Editing a Nanobody Against an NLPC/P60 Endopeptidase

The target is an NLPC/P60 domain endopeptidase from unclassified Caudoviricetes.

Target sequence: MIIPYHREKFNCAHYAVGRINEIYGANITIEDGQEWQSSFLPYMRKHFKPIKTPIDNCLVVMTNSSGGLHLGIYDRRHVAHNYSERTGGGSVIMSDMGTIRALYKRVRFYAYSKTV

Starting nanobody, numbered sequentially rather than by an antibody scheme: QVQLQESGGGLVQAGGSLRLSCTTSGFNFRRYVLSWFRQAPGEEREFVGAILVYFNYEYYADSVKGRFTISRDNAKNTFYLQMNSLKTEDTAVYYCAAISLLFLTSRASESDFYWGQGTQVTVSS

Predicted starting complex, target first:
């Protein structure tokens, strides 16, 4: 079974937030569509701590060459992410860190924290 | 302790409607992918549809789009399959299932799901 990527209802942010909620018992909400980028970043600064070395189940924030954000979850040297294909469609995939660093201008890691 | 139990199966005439229920316990209903599958005699189990409750996102197999709808009652930890405009080819054992977002990669197998026991739906001509 493959649940398809949906730009409005099930994009990279929905998947990443859903994984964080499942793993850590959080209740993060995310906006439909692409509005999450402006509202999620302030939330991220409150509830996540930047880390230099990734750990399993941490948030991965990837920046493309145009400054747009992409989100995923780190798992054993891979990133699990809901990835939109250029031809349309897409789904949740696992990409190795070499591929991720080749595709994105910047890659940052954040650990979930309840310190707020 | 995870449990899923289907109910509401039965005999219905072609063109008719039927609603199946799946009562769940032992997992976080709102954080899992909740789904329906079916299996006709001599065939492999096939996907019917799914709901990601937290995101209000539904996805259906092409063979049932426009005829079947998944809904839920979060207070009862129950989700439903409303089947309209039924055809004889919809005759099958229907299973509800649940899977963690962890397993949504293309490598998910039947063993990654929690399964109900199945309920028979028979559509007569």
């Amino acid at each position: 079974m493959i649940i398809p990527y949906h730009r409005e209802k099930f994009n990279c942010a929905h998947y990443a937030v859903g994984r964080i909620n499942e793993i850590y018992g959080a209740n993060i909400t995310i906006e439909d569509g692409q509005e999450w980028q402006s509202s999620f970043l302030p939330y991220m600064r409150k509830h996540f701590k930047p880390i230099k070395t990734p750990i399993d189940n941490c948030l991965v924030v990837m920046t493309n060459s145009s400054g747009g954000l992409h989100l995923g979850i780190y798992d054993r040297r891979h990133v699990a992410h809901n990835y939109s294909e250029r031809t349309g469609g897409g789904s949740v995939i696992m990409s190795d860190m070499g591929t991720i660093r080749a595709l994105y201008k910047r890659v940052r890691f954040y650990a979930y924290s309840k310190t707020v | 302790q995870v449990q899923l139990q289907e109910s509401g199966g039965g005999l219905v005439q072609a063109g008719g409607s039927l609603r199946l229920s799946c009562t769940t316990s032992g997992f976080n209903f709102r954080r899992y992918v909740l789904s329906w599958f079916r299996q006709a005699p001599g065939e492999e189990r096939e996907f019917v549809g799914a709901i990601l409750v937290y995101f209000n996102y539904e996805y259906y197999a092409d063979s049932v789009k426009g005829r079947f709808t998944i809904s839920r009652d979060n207070a009862k930890n129950t989700f439903y399959l409303q089947m309209n405009s039924l055809k004889t080819e919809d005759t099958a054992v229907y299973y509800c299932a649940a899977i963690s977002l962890l397993f949504l990669t293309s490598r998910a197998s039947e063993s990654d799901f929690y399964w109900g026991q199945g309920t028979q739906v028979t559509v007569s001509s």

Every structure and binding effect here is a computed prediction, not a measurement.

Q: Round 1 edits the binder from Y to H at position 59 and T to V at position 105. Y59, in CDR2, rests on target P4, and T105, in CDR3, on target M94. Is this likely to make the binder stickier?

A: Yes, likely stickier, and both edits enter the baseline, our best design so far. H59 and V105 keep the same partners. Valine replaces threonine's hydroxyl with a methyl, which may better suit a greasy methionine, but we cannot credit either edit alone.

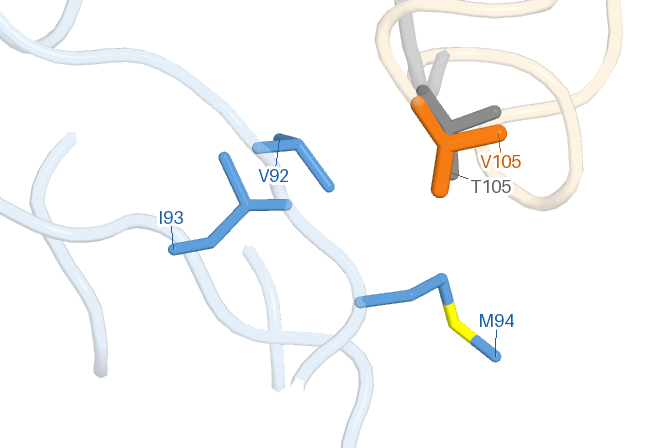
T to V at position 105 near target V92, I93 and M94, with the old side chain gray, the new one orange and target residues blue. Only one of the repeated predictions is pictured each time, with dashes for its possible hydrogen bonds; some don't hold up in repeat predictions, and the text doesn't count them.

Q: In round 2, take CDR2's A50, which only grazes target M1 and I3. If A to W at position 50 goes in, is the complex more or less stable?

A: Less stable, by prediction, so A50 stays. The tryptophan presses against target M1, I3 and P4, and binder N56 gains a backbone hydrogen bond to target K9. But binder H59 loses its hold on P4, suggesting that the big ring displaces a neighbour.

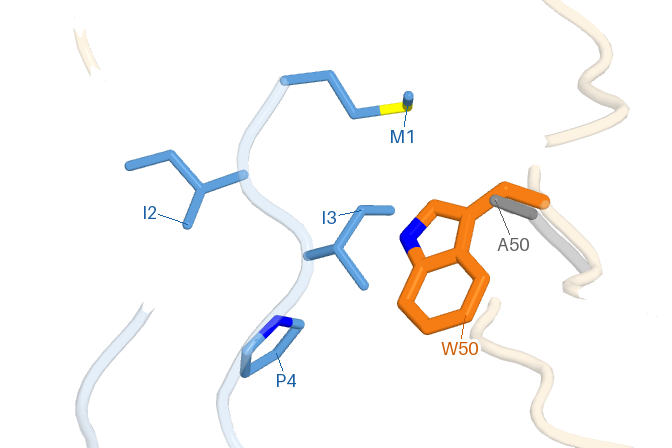
A to W at position 50, beside target M1, I2, I3 and P4.

Q: Round 3 combines H to Y at position 59 with S to N at position 100. H59 lies against target P4, while S100, in CDR3, hydrogen-bonds to E22 on a target helix. What's the pair likely to do to binding?

A: Likely diminish it greatly, and the baseline stands. No reliable bound arrangement emerges, so there are no contacts to read. Since the starting design docks with Y59, suspicion leans toward the longer asparagine, though it is not tested alone.

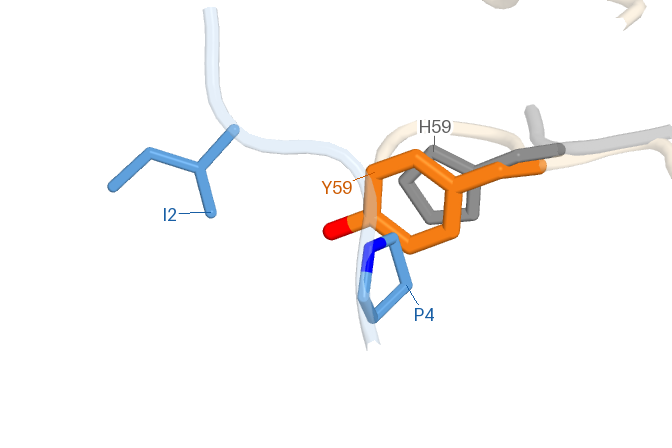
H to Y at position 59, beside target I2 and P4.

Q: Round 4 brings R to Q at position 31 and Y to W at position 57. R31, in CDR1, lies along target N21 and G25 and hydrogen-bonds to N27 and the A26 backbone. Y57, in CDR2, nestles among target I3, H6, K9 and F10 and hydrogen-bonds to the P4 backbone. Would you call this change favourable?

A: No, it is predicted to be highly unfavourable, and neither edit is kept. The binder cannot be placed with confidence. Glutamine lacks arginine's reach and charge, while tryptophan is bulkier than tyrosine and has no hydroxyl. Either could be responsible.

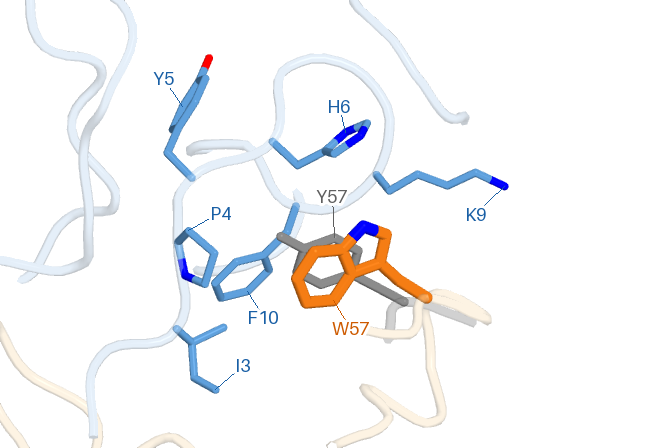
Y to W at position 57, among target I3, P4, H6, K9 and F10.

Q: Round 5 tries Y to D at position 57 and L to R at position 101. Y57 occupies that niche around target I3 and F10. L101, in CDR3, leans on target G18 and R19, its backbone hydrogen-bonding to Y15 and E22. Weaker or stronger?

A: Much weaker, the prediction says, and we keep the baseline. The modelled placement is too uncertain to interpret. Both edits put a charge where an uncharged side chain packs, and stripping water from those charges is probably costly.

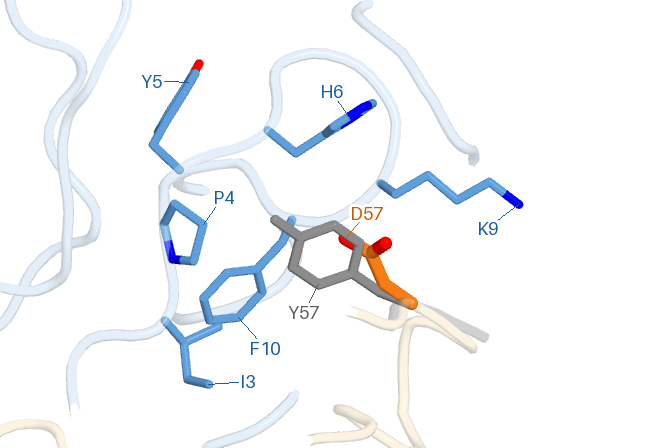
Y to D at position 57, overlaid on the baseline's pose, with target I3, P4, H6, K9 and F10.

Q: Round 6 makes R to N at position 31 and H to Y at position 59. R31 reaches the target loop from G25 to N27, and H59 touches target P4. Does this variant bind less well than the baseline?

A: Yes, it is expected to bind far less well, and is dropped. No trustworthy docking appears. Asparagine is plausibly too short to reproduce arginine's hydrogen bonds, although the return to tyrosine may contribute.

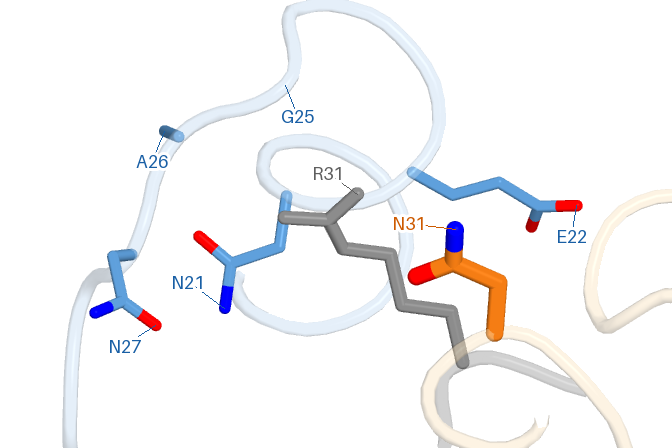
R to N at position 31, facing target N21, E22, G25, A26 and N27.

Q: Round 7 introduces Y to K at position 32 and L to F at position 104. Y32, in CDR1, just brushes target E22, while L104, in CDR3, sits against target I3 and V92. Is the binder likely to get stickier?

A: No, likely much less sticky, so the baseline holds. K32 forms a salt bridge with target E22, and F104 meets target M1, I3 and F10. Yet position 104 gives up target V92, binder V105 leaves target M94, and binder F55 trades target F10 for G18. The lost hydrophobic packing may outweigh the new charge pair.

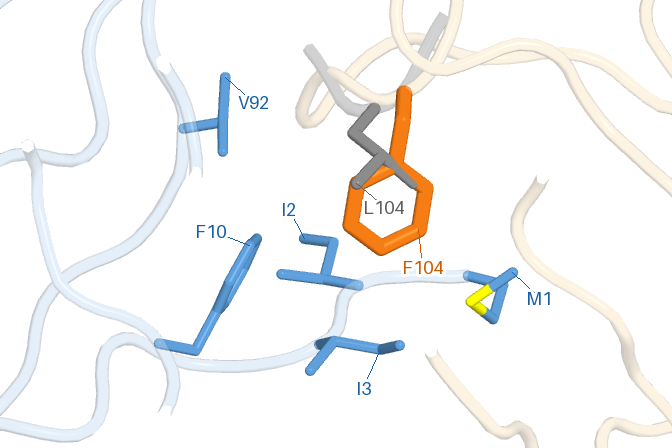
L to F at position 104, among target M1, I2, I3, F10 and V92.

Q: Round 8 concerns CDR1's S35, in faint contact with target M1. With S to F at position 35, would the complex be more or less stable?

A: Less stable, as modelled, and S35 remains. The ring reaches target M1 and I3, while binder F55 again exchanges target F10 for G18. As in round 2, extra bulk near the start of the target chain seems to disturb the existing fit.

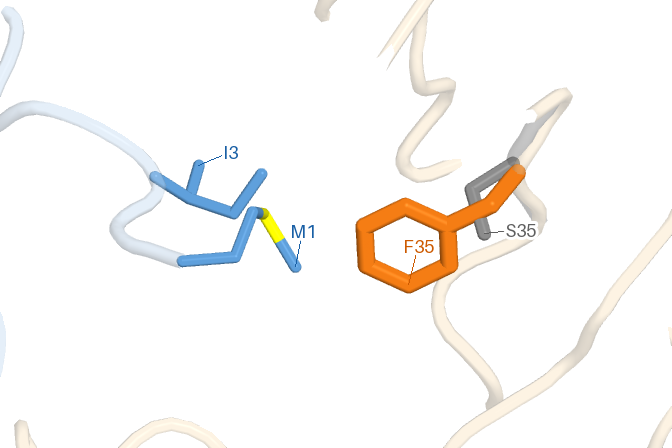
S to F at position 35, next to target M1 and I3.

Q: Round 9 pairs Y to G at position 54 with V to T at position 105. In the baseline, CDR2's Y54 only skims target N21, N27, I28 and T29, and V105 rests on target M94. What's this likely to do to binding?

A: Likely diminish it sharply, so neither edit survives. G54 makes no lasting contact, T105 still meets target M94, and binder S106 gains a hydrogen bond with target V92, backbone to backbone. These contacts hardly explain so large a drop. Perhaps glycine leaves CDR2 too flexible.

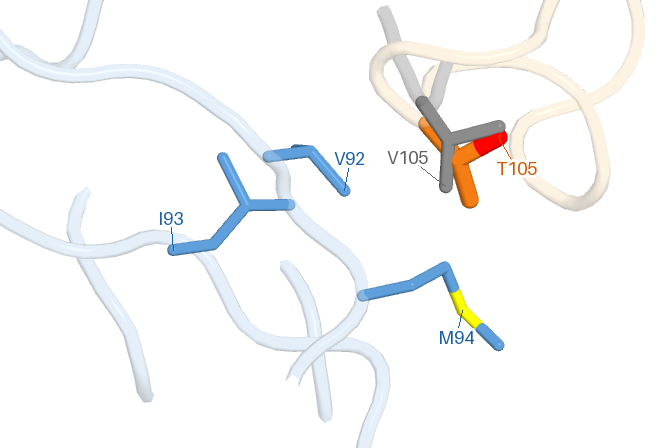
V to T at position 105, alongside target V92, I93 and M94.

Q: Round 10 has Y to F at position 57 and V to S at position 105. Y57 fills its niche and hydrogen-bonds to the backbone of target P4, while V105 touches target M94. Could you say whether this is favourable?

A: It is predicted to be unfavourable, and the baseline is unchanged. F57 preserves the ring's packing but, without a hydroxyl, loses the hydrogen bond. S105 leaves target M94 and scarcely reaches V92. Among other shifts, binder F55 loses target F10, and binder L101 its bond to target Y15. Both the hydroxyl and the valine may matter, but their effects are entangled.

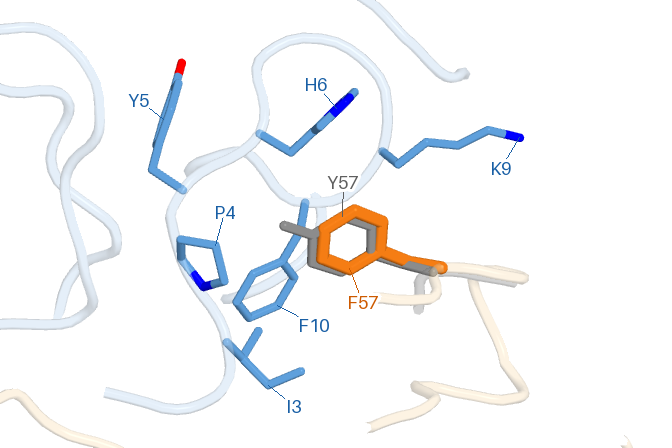
Y to F at position 57, surrounded by target I3, P4, H6, K9 and F10.

Q: Round 11 takes Y to D at position 57 with L to I at position 101. Recall that Y57 sits by target I3 and F10, and L101 against target G18 and R19. Is this binder weaker or stronger?

A: Far weaker by computation, and it is set aside. No convincing complex forms. Keeping position 101 hydrophobic does not rescue the outcome of round 5, which points toward the shared aspartate without clearing isoleucine.

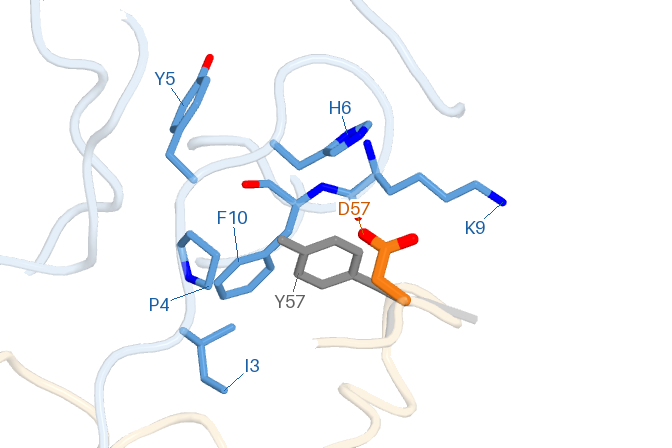
Y to D at position 57, superimposed on the baseline's pose, near target I3, P4, H6, K9 and F10.

Q: Round 12 joins R to N at position 31 with L to I at position 104. R31 bonds to target A26 and N27, and L104 spans target I3 and V92. Does the variant bind less well than the baseline?

A: Yes, much less well in the prediction, so both edits are discarded. N31 settles on target E22 instead of the loop, and I104 retains target V92 but not I3. Binder L102 picks up target I23, while binder L101 loses target Y15 and R19. Branching closer to the backbone may keep isoleucine from bridging the same gap, adding to the loss of arginine.

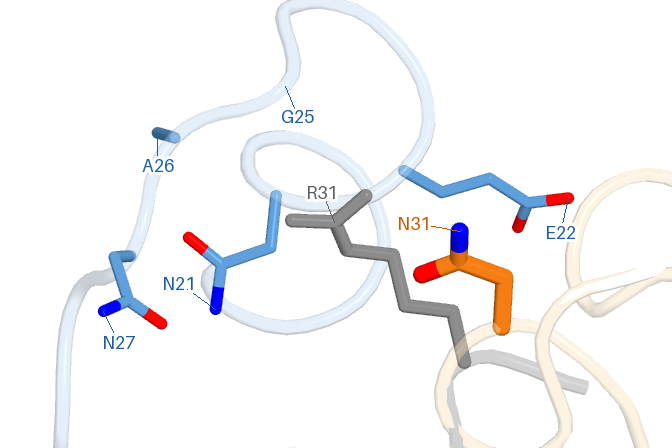
R to N at position 31, near target N21, E22, G25, A26 and N27.

Q: Round 13 uses R to N at position 31 with I to L at position 99. R31 holds that same target loop, and I99, in CDR3, hardly reaches target M1. Is this likely to make a stickier binder?

A: No, likely less sticky, and the baseline stays. L99 remains marginal, N31 again moves to target E22, and binder L101 loses its packing on target R19 and its bonds to Y15 and E22. Every tested variant lacking R31 fares worse, suggesting that it anchors the interface, though it is never edited alone.

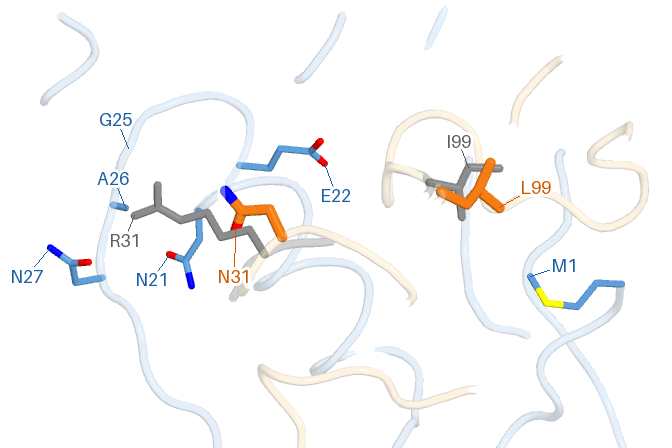
R to N at position 31 and I to L at position 99, with target M1, N21, E22, G25, A26 and N27.

Q: Round 14 turns to CDR3's L102, which lies against target R19. Given L to R at position 102, is the complex more or less stable?

A: More stable, by prediction, and R102 joins the baseline. It still rests on target R19 despite their like charges, so the contacts do not explain the gain. Possibly its carbon stem preserves the packing while its charged tip favours water or the nearby target E22, although no salt bridge is seen.

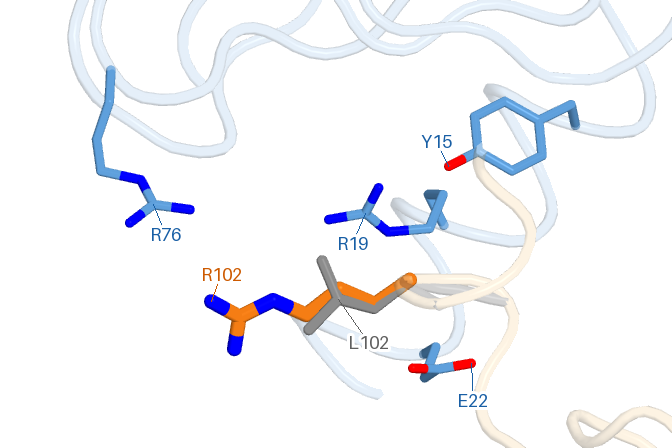
L to R at position 102, with target Y15, R19, E22 and R76.

Q: Round 15 applies L to V at position 52 and S to G at position 100. L52, in CDR2, contacts target I3 and F10, and S100 hydrogen-bonds to target E22. What are these edits likely to do to binding?

A: Likely enhance it, and both are kept. V52 retains only target F10, and G100 gives up the hydrogen bond. However, binder Y54 now packs against target I28, and binder F55 against target G18 and I30. Smaller side chains may let these rings seat better, though neither edit is isolated.

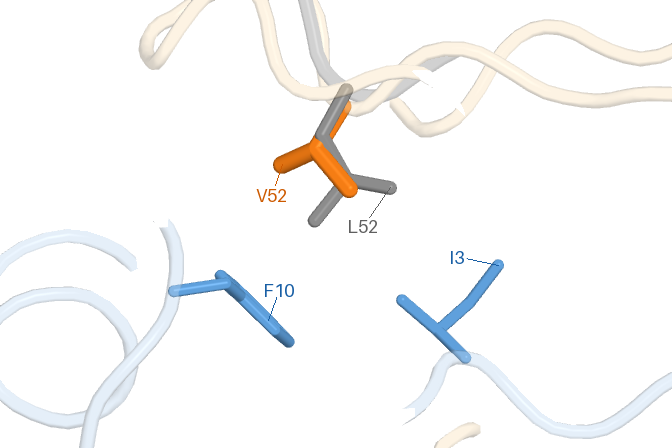
L to V at position 52, beside target I3 and F10.

This last baseline is the best overall, carrying V52, H59, G100, R102 and V105. It is predicted to bind far better than the start, through a confidently modelled interface.

Final sequence: QVQLQESGGGLVQAGGSLRLSCTTSGFNFRRYVLSWFRQAPGEEREFVGAIVVYFNYEHYADSVKGRFTISRDNAKNTFYLQMNSLKTEDTAVYYCAAIGLRFLVSRASESDFYWGQGTQVTVSS

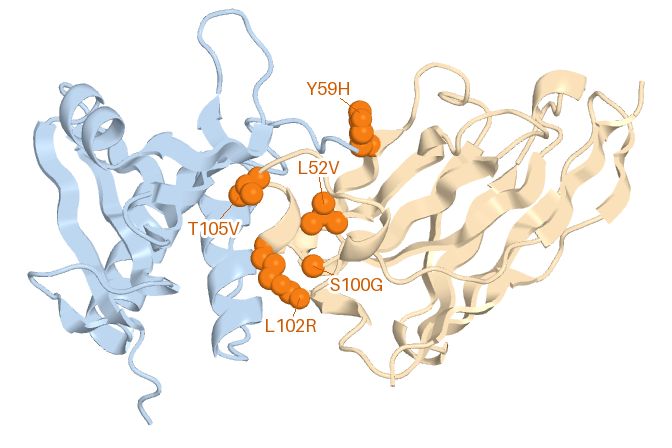
The whole final complex, with the target pale blue, the binder pale orange and side chains that differ from the start as orange spheres.

So what does this target want? The predictions favour a long hydrogen-bond donor, R31, for its loop from G25 to N27, and tyrosine at binder position 57, offering a ring to target I3, H6, K9 and F10 and a hydroxyl to the P4 backbone. The binder's aromatic Y54 and F55 cover target I28, I30 and part of the helix, and its L101 packs on that helix while bonding to target E22 through the backbone. Aliphatic L104 and V105 suit target I3, V92 and M94.

Around this core, the predictions favour binder R102 and, with the caution due to paired edits, H59 and small residues at 52 and 100. They argue against large rings at 35 and 50, a shorter residue at 31 and aspartate at 57, and less certainly against replacing Y54, L101 or L104. Above all, they discourage buying a new contact at the cost of the surrounding fit.